The target was the apoptosis-associated speck-like protein containing a CARD (ASC), from Hyloidea, a group of frogs and toads.

Target sequence: MSGYTSQETTKMEDQGAAAGDENHFVDEHRTELIQRVTLVSPILDDLLQLRLLTCEAYNKVRRIQTSEDQMRELYDYVNSWGSKDKDKFLQSLIKHNSPLIRDLEGS

Starting antibody Fv, heavy chain (HC) and light chain (LC), each numbered sequentially as shown: VH: EVQLVESGGGLVQPGGSLRLSCAASGFTFSYSSAHWVRQAPGKGLEWVASIDLSSGDTYYADSVKGRFTISADTSKNTAYLQMNSLRAEDTAVYYCARESVPRPGSLFIESYYWGQGTLVTVSS VL: DIQMTQSPSSLSASVGDRVTITCRASQDIGFLLAWYQQKPGKAPKLLIYSADRLYSGVPSRFSGSRSGTDFTLTISSLQPEDFATYYCQQFDIVTRIRTFGQGTKVEIK

The two are predicted to dock like this:
């Protein structure tokens, strides 16, 4: 995790510290996404291009044998991302897995 | 019951400034955004700016970047649009809207409210 | 930049008609597209979000669909209160930029 944002509070309007990482769509539906996203490579390609994965991380996930384990490994990186970066992951999911994301939106 | 009331519109010369306010009354959920959308006379809708009220993040249309600033005062439940370096093409009715979702990143829209608009006229 | 091309720009219809309005995106935008209704002198109202989700309180005669980059709003049986201008709007979840189509005016025949 980058240190761009220290633990120091910034002077902003009193926005409660976002519980957003735990409440984010990709975190809420972690289990379903791990089980149901079967083609992971296009998502990894997007995340590499967006610089959310290093080449090393990308290659590590690509070499994993099953989609479920690929997604589990990917979530080790996702868990440290802020809400804006999780939005980029969600954008890739929407692009490559629209029916799944639509189904989960209704749940 | 939520009501949104815009104010601050009026006549201003090119290069001038105006500050629009959008006062909300009623309960507001933590994961709320405020939006400004404008409509030039006889024209369609154009999104102008948004603010995420939980994070303070702001977003702007290219046509207004560098000239307009969206802000909010959560203690007053009010969003603002500071408009500087106004041009004739900024003439429009300015609507505010408030959107809420149950959690960050949610695709479910819990509520979406609009004000009735305030007219900004930029002319010599 | 993403452009939304809405068609037709206007149409005339009678009460009871099935009305279809189309928005086409210039590139793949996923399903984050909304439809709004606006009557003269009034603020817009949200009808549909996420391409086909009906907003709370909107009559079931309104529906949305998506095929690729083509999005459709359908009014299954036009009512007198449905004569209005309709706008599509795409939402980019990453940049948070919103882009409206140019609108479709639905007029009484």
């Amino acid at each position: 995790m980058s240190g761009y944002t220290s633990q120091e509070t910034t002077k902003m309007e009193d926005q409660g510290a976002a519980a957003g990482d735990e409440n984010h769509f990709v975190d809420e539906h972690r289990t379903e996404l791990i089980q149901r996203v079967t083609l992971v490579s296009p998502i990894l390609d997007d995340l590499l291009q967006l610089r959310l994965l290093t080449c090393e991380a990308y290659n590590k996930v690509r070499r994993i044998q099953t989609s479920e384990d690929q997604m589990r490994e990917l979530y080790d990186y996702v868990n440290s991302w802020g809400s804006k970066d999780k939005d980029k992951f969600l954008q890739s999911l929407i692009k490559h897995n629209s029916p799944l994301i639509r189904d989960l939106e209704g749940s | 019951e939520v009501q949104l009331v815009e104010s601050g519109g009026g006549l201003v010369q090119p290069g001038g400034s105006l500050r629009l306010s959008c006062a909300a009354s009623g309960f507001t959920f933590s994961y709320s955004s405020a939006h400004w959308v404008r409509q030039a006379p006889g024209k369609g809708l154009e999104w102008v700016a948004s603010i995420d009220l939980s994070s303070g993040d702001t977003y702007y249309a290219d046509s207004v970047k560098g000239r307009f600033t969206i802000s909010a005062d959560t203690s007053k439940n009010t969003a603002y649009l500071q408009m500087n370096s106004l041009r004739a093409e900024d003439t429009a009715v300015y609507y505010c809207a408030r959107e809420s979702v149950p959690r960050p990143g949610s695709l479910f829209i819990e509520s979406y409210y609009w004000g009735q608009g305030t007219l900004v006229t930029v002319s010599s | 930049d993403i452009q939304m091309t809405q068609s037709p720009s206007s149409l005339s219809a009678s009460v009871g008609d099935r009305v279809t309005i189309t928005c086409r995106a210039s590139q793949d935008i996923g399903f984050l597209l909304a439809w709004y209704q606006q009557k003269p002198g009034k603020a817009p109202k949200l009808l549909i979000y996420s391409a086909d989700r009906l907003y709370s309180g909107v009559p079931s005669r309104f529906s949305g669909s998506r095929s690729g980059t083509d999005f459709t709003l359908t009014i299954s049986s036009l009512q007198p209160e449905d004569f209005a201008t309709y706008y599509c709007q795409q939402f980019d979840i990453v940049t948070r930029i919103r882009t409206f189509g140019q609108g479709t005016k639905v007029e009484i025949k």

The structures and binding effects described here all came from computation on modelled complexes; none was measured in a laboratory.

## Trial 1: HC p.Phe108Arg

The first mutant replaced an aromatic residue in CDR-H3 with a positively charged one. It was predicted to bind better than the starting design, so the mutation was kept and this mutant became the baseline. HC Phe108 had made only slight contact with target Glu105. In the new model, the backbone of HC Arg108 hydrogen-bonded to Glu105, and the neighboring HC Leu107 also came to rest against target Ile94. A likely reason is charge: arginine should be more at home than a phenyl ring beside an acidic residue.

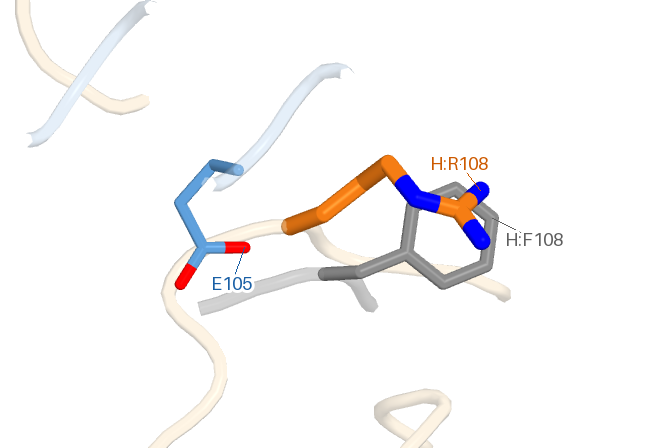
Close-up of HC p.Phe108Arg near target Glu105, with the old side chain in gray, the new one in orange and the target residue in blue. Throughout, dashed lines are the polar contacts of just the one model drawn; the description keeps to bonds found in a majority of the models.

## Trial 2: LC p.Asp52Glu

This mutation, in CDR-L2, lengthened an acidic side chain by one carbon. The mutant was predicted to bind about as well as the baseline, which stayed in place. LC Asp52 had formed a salt bridge with target Arg102; LC Glu52 merely brushed against that arginine, and the modelled complex moved somewhat. Because glutamate kept the negative charge near Arg102, much of the attraction may have survived without the close pairing.

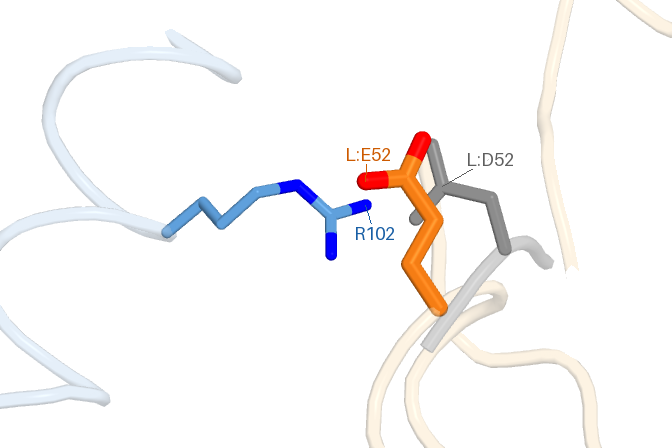
LC p.Asp52Glu in close-up, with target Arg102.

## Trial 3: HC p.Ser106Thr

Here a small hydroxyl residue in CDR-H3 gave way to a slightly larger one. The prediction put the mutant level with the baseline, and the mutation was not carried forward. HC Ser106 had touched target Glu105 lightly, whereas HC Thr106 held no lasting contact. Elsewhere the shifted model traded one interaction for another: LC Arg53 gained a salt bridge with Glu105, while HC Leu107 left Ile94. These changes may simply have offset each other.

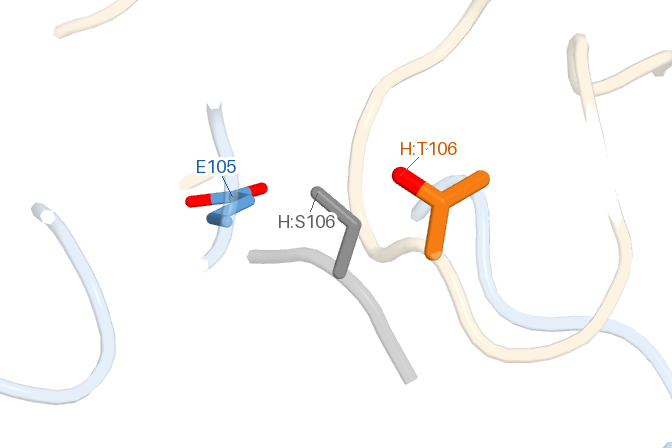
HC p.Ser106Thr in close-up, with target Glu105.

## Trial 4: LC p.Ala51Gly

This CDR-L2 mutation removed a single methyl group. No real change in binding was predicted, and the baseline stood. LC Ala51 had made only marginal contact with target Arg102, and LC Gly51 made none that lasted. With so little side chain involved, a small effect was unsurprising.

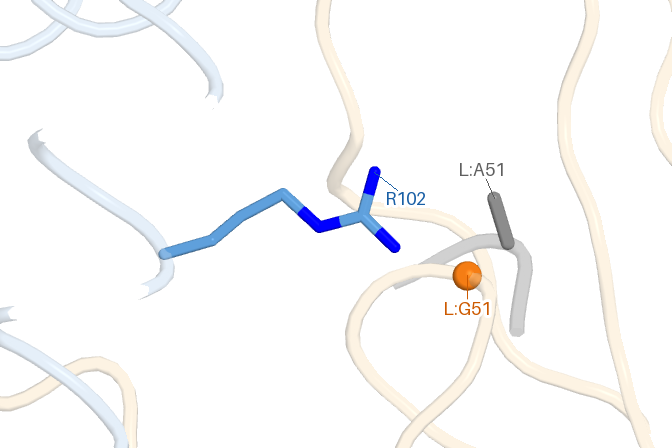
LC p.Ala51Gly in close-up, with target Arg102.

## Trial 5: HC p.Ser30Arg and HC p.Leu107Ile

This mutant combined a new positive charge in CDR-H1 with a change of nonpolar side-chain shape in CDR-H3. It came out ahead in the prediction, and both mutations entered the baseline.

HC Ser30 had made no lasting contact with the target; HC Arg30 formed a salt bridge with target Glu22. HC Leu107 had rested against Ile94 and Glu105 and hydrogen-bonded to Glu105 through its backbone, while HC Ile107 kept only the packing against Glu105. As the model shifted, HC Tyr31 hydrogen-bonded to the backbone of Glu22, and HC Arg103 gained a salt bridge with Glu22 and a hydrogen bond to the backbone of Asn23. Opposite charges meeting at Glu22 offer a plausible explanation, but the pair could not show which mutation mattered.

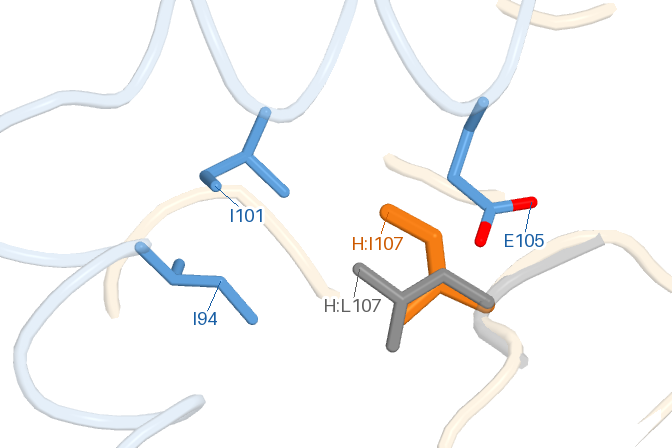
HC p.Leu107Ile in close-up, with the old binder laid onto the new pose and target Ile94, Ile101 and Glu105 drawn.

## Trial 6: HC p.Tyr31Glu and LC p.Phe31Asp

Two aromatic residues, one in CDR-H1 and one in CDR-L1, were replaced by acids. The mutant was expected to be a weaker binder, and neither mutation was kept. HC Tyr31 had packed against target Glu22 and hydrogen-bonded to its backbone; HC Glu31 had no lasting contact. LC Phe31 had covered Ile94, Ser98, Ile101 and Arg102, but LC Asp31 reached only Ser98, with a hydrogen bond. The binder also sat differently on the target. Losing aromatic surface at both places probably hurt, though the two effects could not be separated.

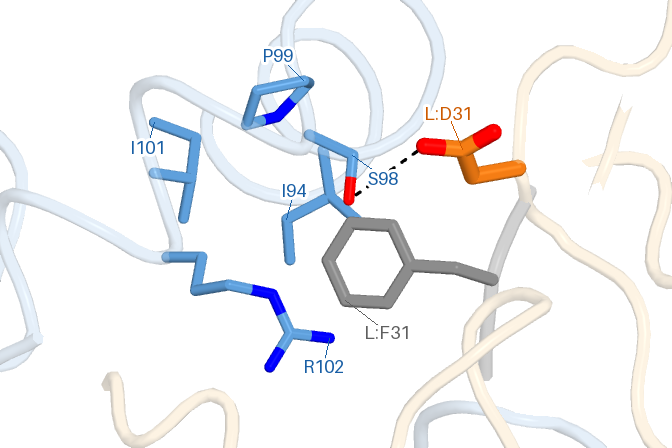
LC p.Phe31Asp in close-up, with target Ile94, Ser98, Pro99, Ile101 and Arg102.

## Trial 7: HC p.Phe29Ile and HC p.Pro104Ser

This mutant paired a CDR-H1 mutation with one in CDR-H3. It was predicted to bind worse, leaving the baseline as it was. HC Phe29 had only grazed target Met12, and HC Ile29 lost even that. HC Pro104 had packed against Glu22 and His24; HC Ser104 gave up that packing but retained the backbone-to-backbone hydrogen bond with Phe25. The salt bridges from HC Arg30 and HC Arg103 to Glu22 disappeared too, as did HC Tyr31's hydrogen bond there. Fewer opposite-charge pairs could account for the predicted loss, but not for which mutation caused it.

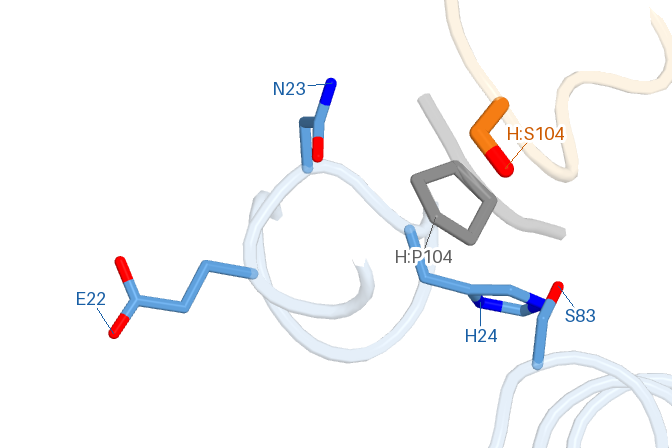
HC p.Pro104Ser in close-up, with target Glu22, Asn23, His24 and Ser83.

## Trial 8: HC p.Ile107Leu

This mutation restored the starting residue at one CDR-H3 position while HC Arg30 stayed. Predicted binding was essentially unchanged, and HC Ile107 remained in the baseline. HC Leu107 packed against both Ile94 and Glu105, where HC Ile107 had packed against Glu105 alone, but HC Arg30 lost its salt bridge with Glu22. Leucine and isoleucine are similar in size and polarity, which fits the result. It also made HC p.Ser30Arg the likelier source of the gain in Trial 5, although the salt bridge itself did not seem essential.

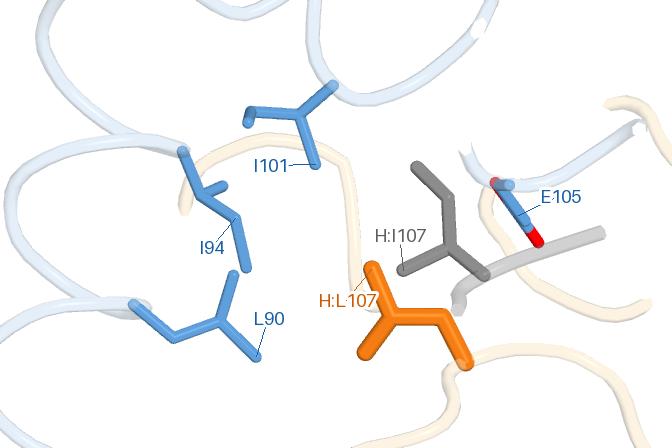
HC p.Ile107Leu in close-up, with target Leu90, Ile94, Ile101 and Glu105.

## Trial 9: LC p.Ser50Ile

A small polar residue in CDR-L2 became a larger nonpolar one. The mutant neither gained nor lost appreciably in the prediction, and the baseline was retained. LC Ser50 had used its backbone to hydrogen-bond to target Arg102, and LC Ile50 did the same. LC Arg53, however, lost its hydrogen bond to the backbone of Arg102. Since the contact at position 50 came from the backbone, changing the side chain may have mattered little.

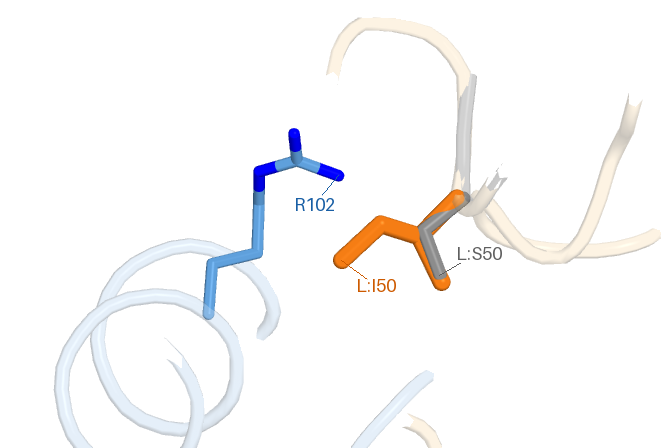
LC p.Ser50Ile in close-up, with target Arg102.

## Trial 10: LC p.Gly30Tyr

This mutation put a large aromatic side chain in CDR-L1 where there had been none. It was predicted to stabilize the complex relative to the baseline, and LC Tyr30 was carried forward. LC Gly30 had barely met target Ile94; LC Tyr30 lay against both Ile94 and Lys95. Glycine has no side chain to offer, so added nonpolar surface near Ile94 probably helped, though this mutant alone could not show how much was needed.

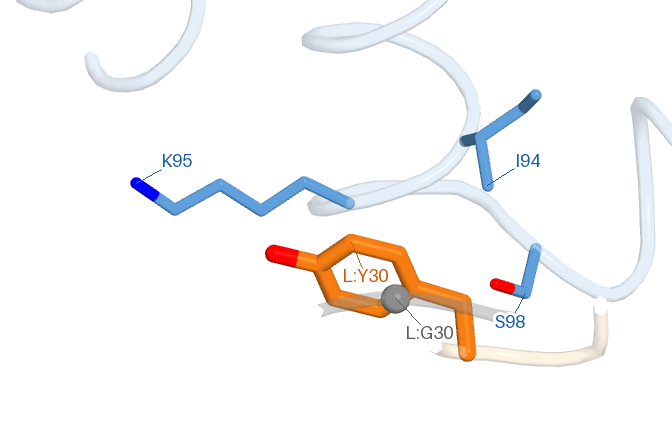
LC p.Gly30Tyr in close-up, with target Ile94, Lys95 and Ser98.

## Trial 11: LC p.Tyr49Leu

This mutation exchanged a framework aromatic residue for a smaller nonpolar one. It was predicted to destabilize the complex, so LC Tyr49 stayed in the baseline. That tyrosine had touched target Glu105 only lightly, and LC Leu49 made no lasting contact. The model shifted as well, but losing so slight a contact did not convincingly explain the predicted loss.

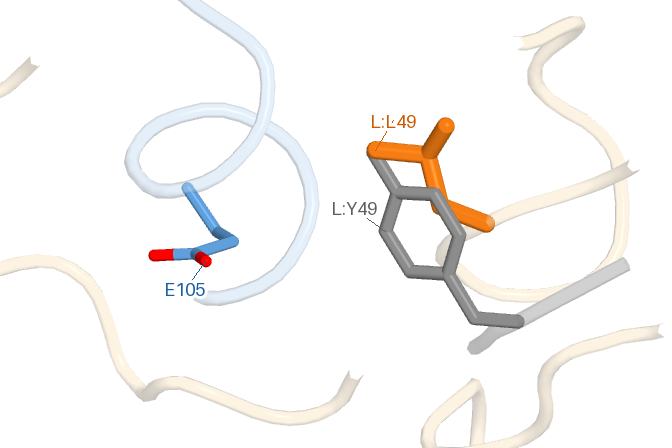
LC p.Tyr49Leu in close-up, with target Glu105.

## Trial 12: HC p.Phe29Ser

In CDR-H1, a large aromatic residue was replaced by a small polar one. The mutant matched the baseline in predicted binding, and the mutation was set aside. HC Phe29 had been at the edge of contact with target Gln15, and HC Ser29 had no lasting contact. A side chain so little involved with the target could plausibly be changed at little cost. The result also cast some suspicion on HC p.Pro104Ser in Trial 7, although isoleucine, not serine, had been tried at position 29 there.

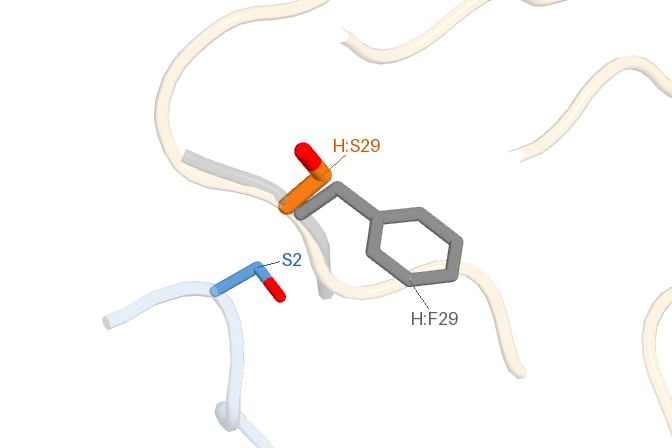
HC p.Phe29Ser in close-up, with the old binder laid onto the new pose and target Ser2 drawn.

## Trial 13: HC p.Arg30Lys and LC p.Phe31Lys

This mutant exchanged one positive residue for another in CDR-H1 and replaced an aromatic residue with a positive one in CDR-L1. It was predicted to bind far worse, and neither mutation was kept.

HC Arg30 had only skimmed target Ala18, while HC Lys30 skimmed Asp21. The greater change was at LC position 31: phenylalanine had packed against Ile94, Ser98 and Arg102, and lysine kept no lasting contact. LC Tyr30 also came away from Ile94 and Lys95, and LC Ser50 lost its backbone hydrogen bond to Arg102. New contacts from HC Tyr59 to Lys84 and from HC Ile107 to Leu90 and Ile94 did not rescue the prediction. Replacing a nonpolar ring with a positive charge close to Arg102 was probably unfavorable, but the paired design left the blame unproven.

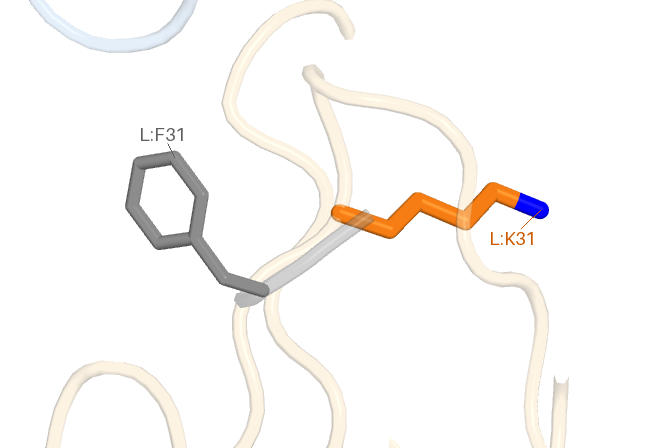
LC p.Phe31Lys in close-up, with the old binder laid onto the new pose and no target residue close enough to be drawn.

## Trial 14: LC p.Phe31Trp

This time the CDR-L1 residue stayed aromatic but became larger. The mutant was nevertheless predicted to bind worse, and LC Phe31 remained. LC Trp31 kept the contacts with target Ile94, Ser98 and Arg102 and even added Ile101, but LC Asp92 lost its hydrogen bond to Gln91. Tryptophan's extra bulk may have disturbed the fit nearby. As a single mutation, this result showed that position 31 was sensitive in its own right, and that more contact did not guarantee a better prediction.

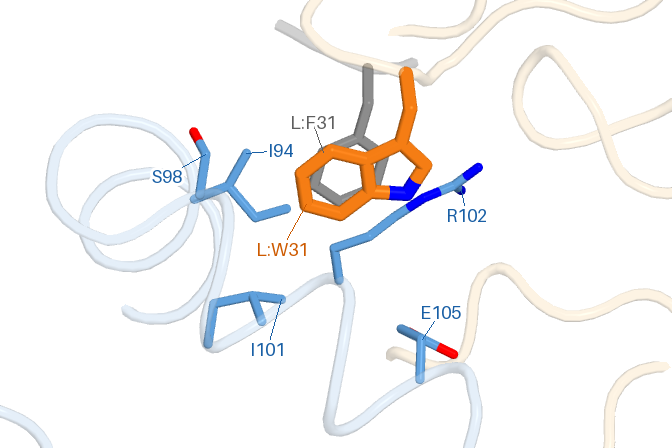
LC p.Phe31Trp in close-up, with target Ile94, Ser98, Ile101, Arg102 and Glu105.

## Trial 15: LC p.Tyr30Ala

This mutation cut the CDR-L1 tyrosine back to a methyl group. Predicted binding held steady, and LC Tyr30 stayed in the baseline. The tyrosine had packed against Ile94 and Lys95, whereas LC Ala30 made only slight contact with Ile94 and Ser98. HC Arg108 meanwhile packed against Glu105, which may have compensated. Compared with Trial 10, the result suggested that the predicted advantage over glycine did not depend on a full aromatic ring.

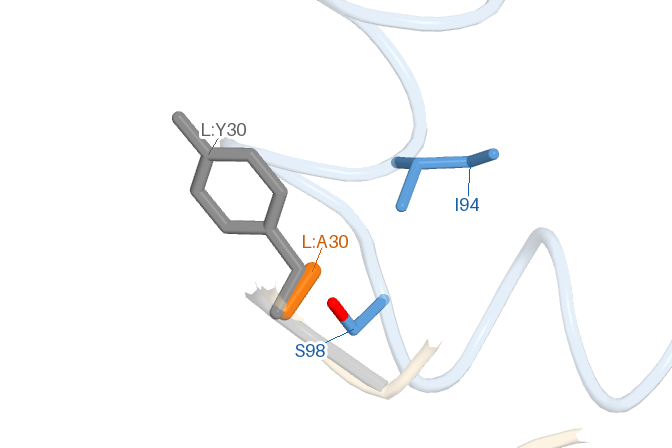
LC p.Tyr30Ala in close-up, with the old binder laid onto the new pose and target Ile94 and Ser98 drawn.

## Trial 16: HC p.Leu53Phe

A nonpolar CDR-H2 residue was exchanged for an aromatic one. The prediction showed no meaningful difference, and the baseline was left alone. Neither HC Leu53 nor HC Phe53 held lasting contact with the target, which would account for the flat result.

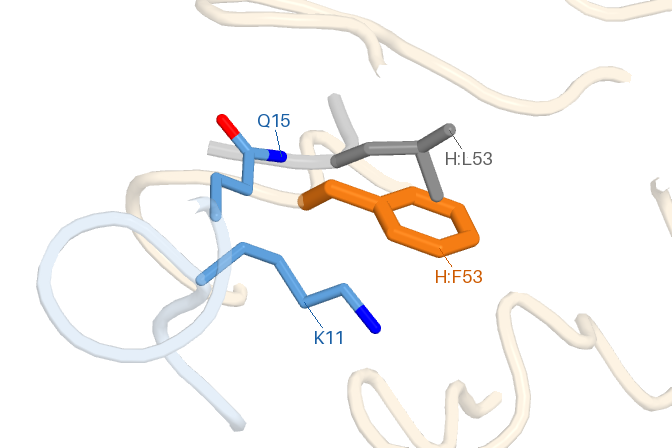
HC p.Leu53Phe in close-up, with target Lys11 and Gln15.

## Trial 17: HC p.Pro104Val and HC p.Ser106Gly

Both mutations fell in CDR-H3. The mutant came out behind in the prediction, and neither was adopted. HC Pro104 had packed against target Glu22 and His24 and shared a backbone-to-backbone hydrogen bond with Phe25; HC Val104 made only light contact with Asn23, His24 and Phe25. Position 106 stayed marginal, with HC Ser106 touching Phe25 and HC Gly106 touching Phe25 and Leu90.

Farther away, HC Asp57 lost its salt bridge with Lys84, and HC Arg103 lost its packing against Phe25 and Glu28. HC Ile107 packed against Phe25 and LC Arg53 formed a salt bridge with Glu105, apparently without making up the difference. Losing the Asp57–Lys84 charge pair probably contributed, but the two mutations could not be judged separately.

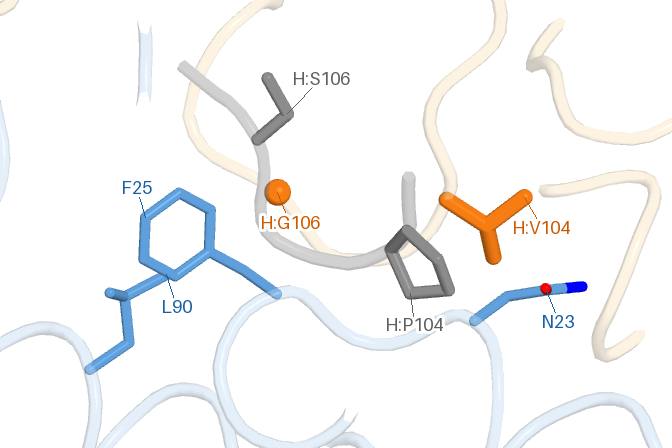
HC p.Pro104Val and HC p.Ser106Gly in close-up, with the old binder laid onto the new pose and target Asn23, Phe25 and Leu90 drawn.

## The best design

The best design overall was the mutant from Trial 10, carrying HC p.Ser30Arg, HC p.Leu107Ile, HC p.Phe108Arg and LC p.Gly30Tyr. It was predicted to bind far better than the starting design.

Final design, HC and LC: VH: EVQLVESGGGLVQPGGSLRLSCAASGFTFRYSSAHWVRQAPGKGLEWVASIDLSSGDTYYADSVKGRFTISADTSKNTAYLQMNSLRAEDTAVYYCARESVPRPGSIRIESYYWGQGTLVTVSS VL: DIQMTQSPSSLSASVGDRVTITCRASQDIYFLLAWYQQKPGKAPKLLIYSADRLYSGVPSRFSGSRSGTDFTLTISSLQPEDFATYYCQQFDIVTRIRTFGQGTKVEIK

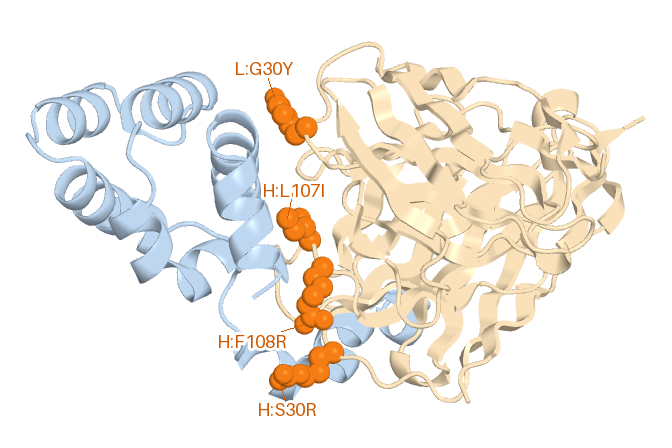
The whole final complex, with the target in pale blue, the binder in pale orange and the side chains that differ from the start as orange spheres.

## What this target wanted from a binder

The predictions favored a binder that matched charges around a modest nonpolar patch. On the heavy chain, HC Arg103 met target Glu22 and Glu28, and HC Asp57 met Lys84. On the light chain, LC Arg96 paired with Asp87 and LC Asp52 with Arg102. Of these four, only LC Asp52 was mutated, and glutamate served about as well. Positive residues at HC 30 and 108 were also favored, although neither made a major contact in the final model.

Around Ile94, LC Phe31 was the residue to keep. Tryptophan alone was predicted to be worse, and the mutants carrying aspartate or lysine there also fared worse, with the caveat that each had a second mutation. Beside it, LC position 30 favored tyrosine over glycine, with alanine about equal to tyrosine. LC Ile93 and LC Val94 added nonpolar contacts near Gln91 but were never tested.

HC Pro104 was best left alone, since both mutants that changed it were predicted to lose binding, though always with a partner mutation. LC Tyr49 also merited keeping, for reasons the contacts did not reveal. HC positions 29, 53 and 107 and LC positions 50 and 51 tolerated the single mutations tried, making them poorer places to seek large predicted gains.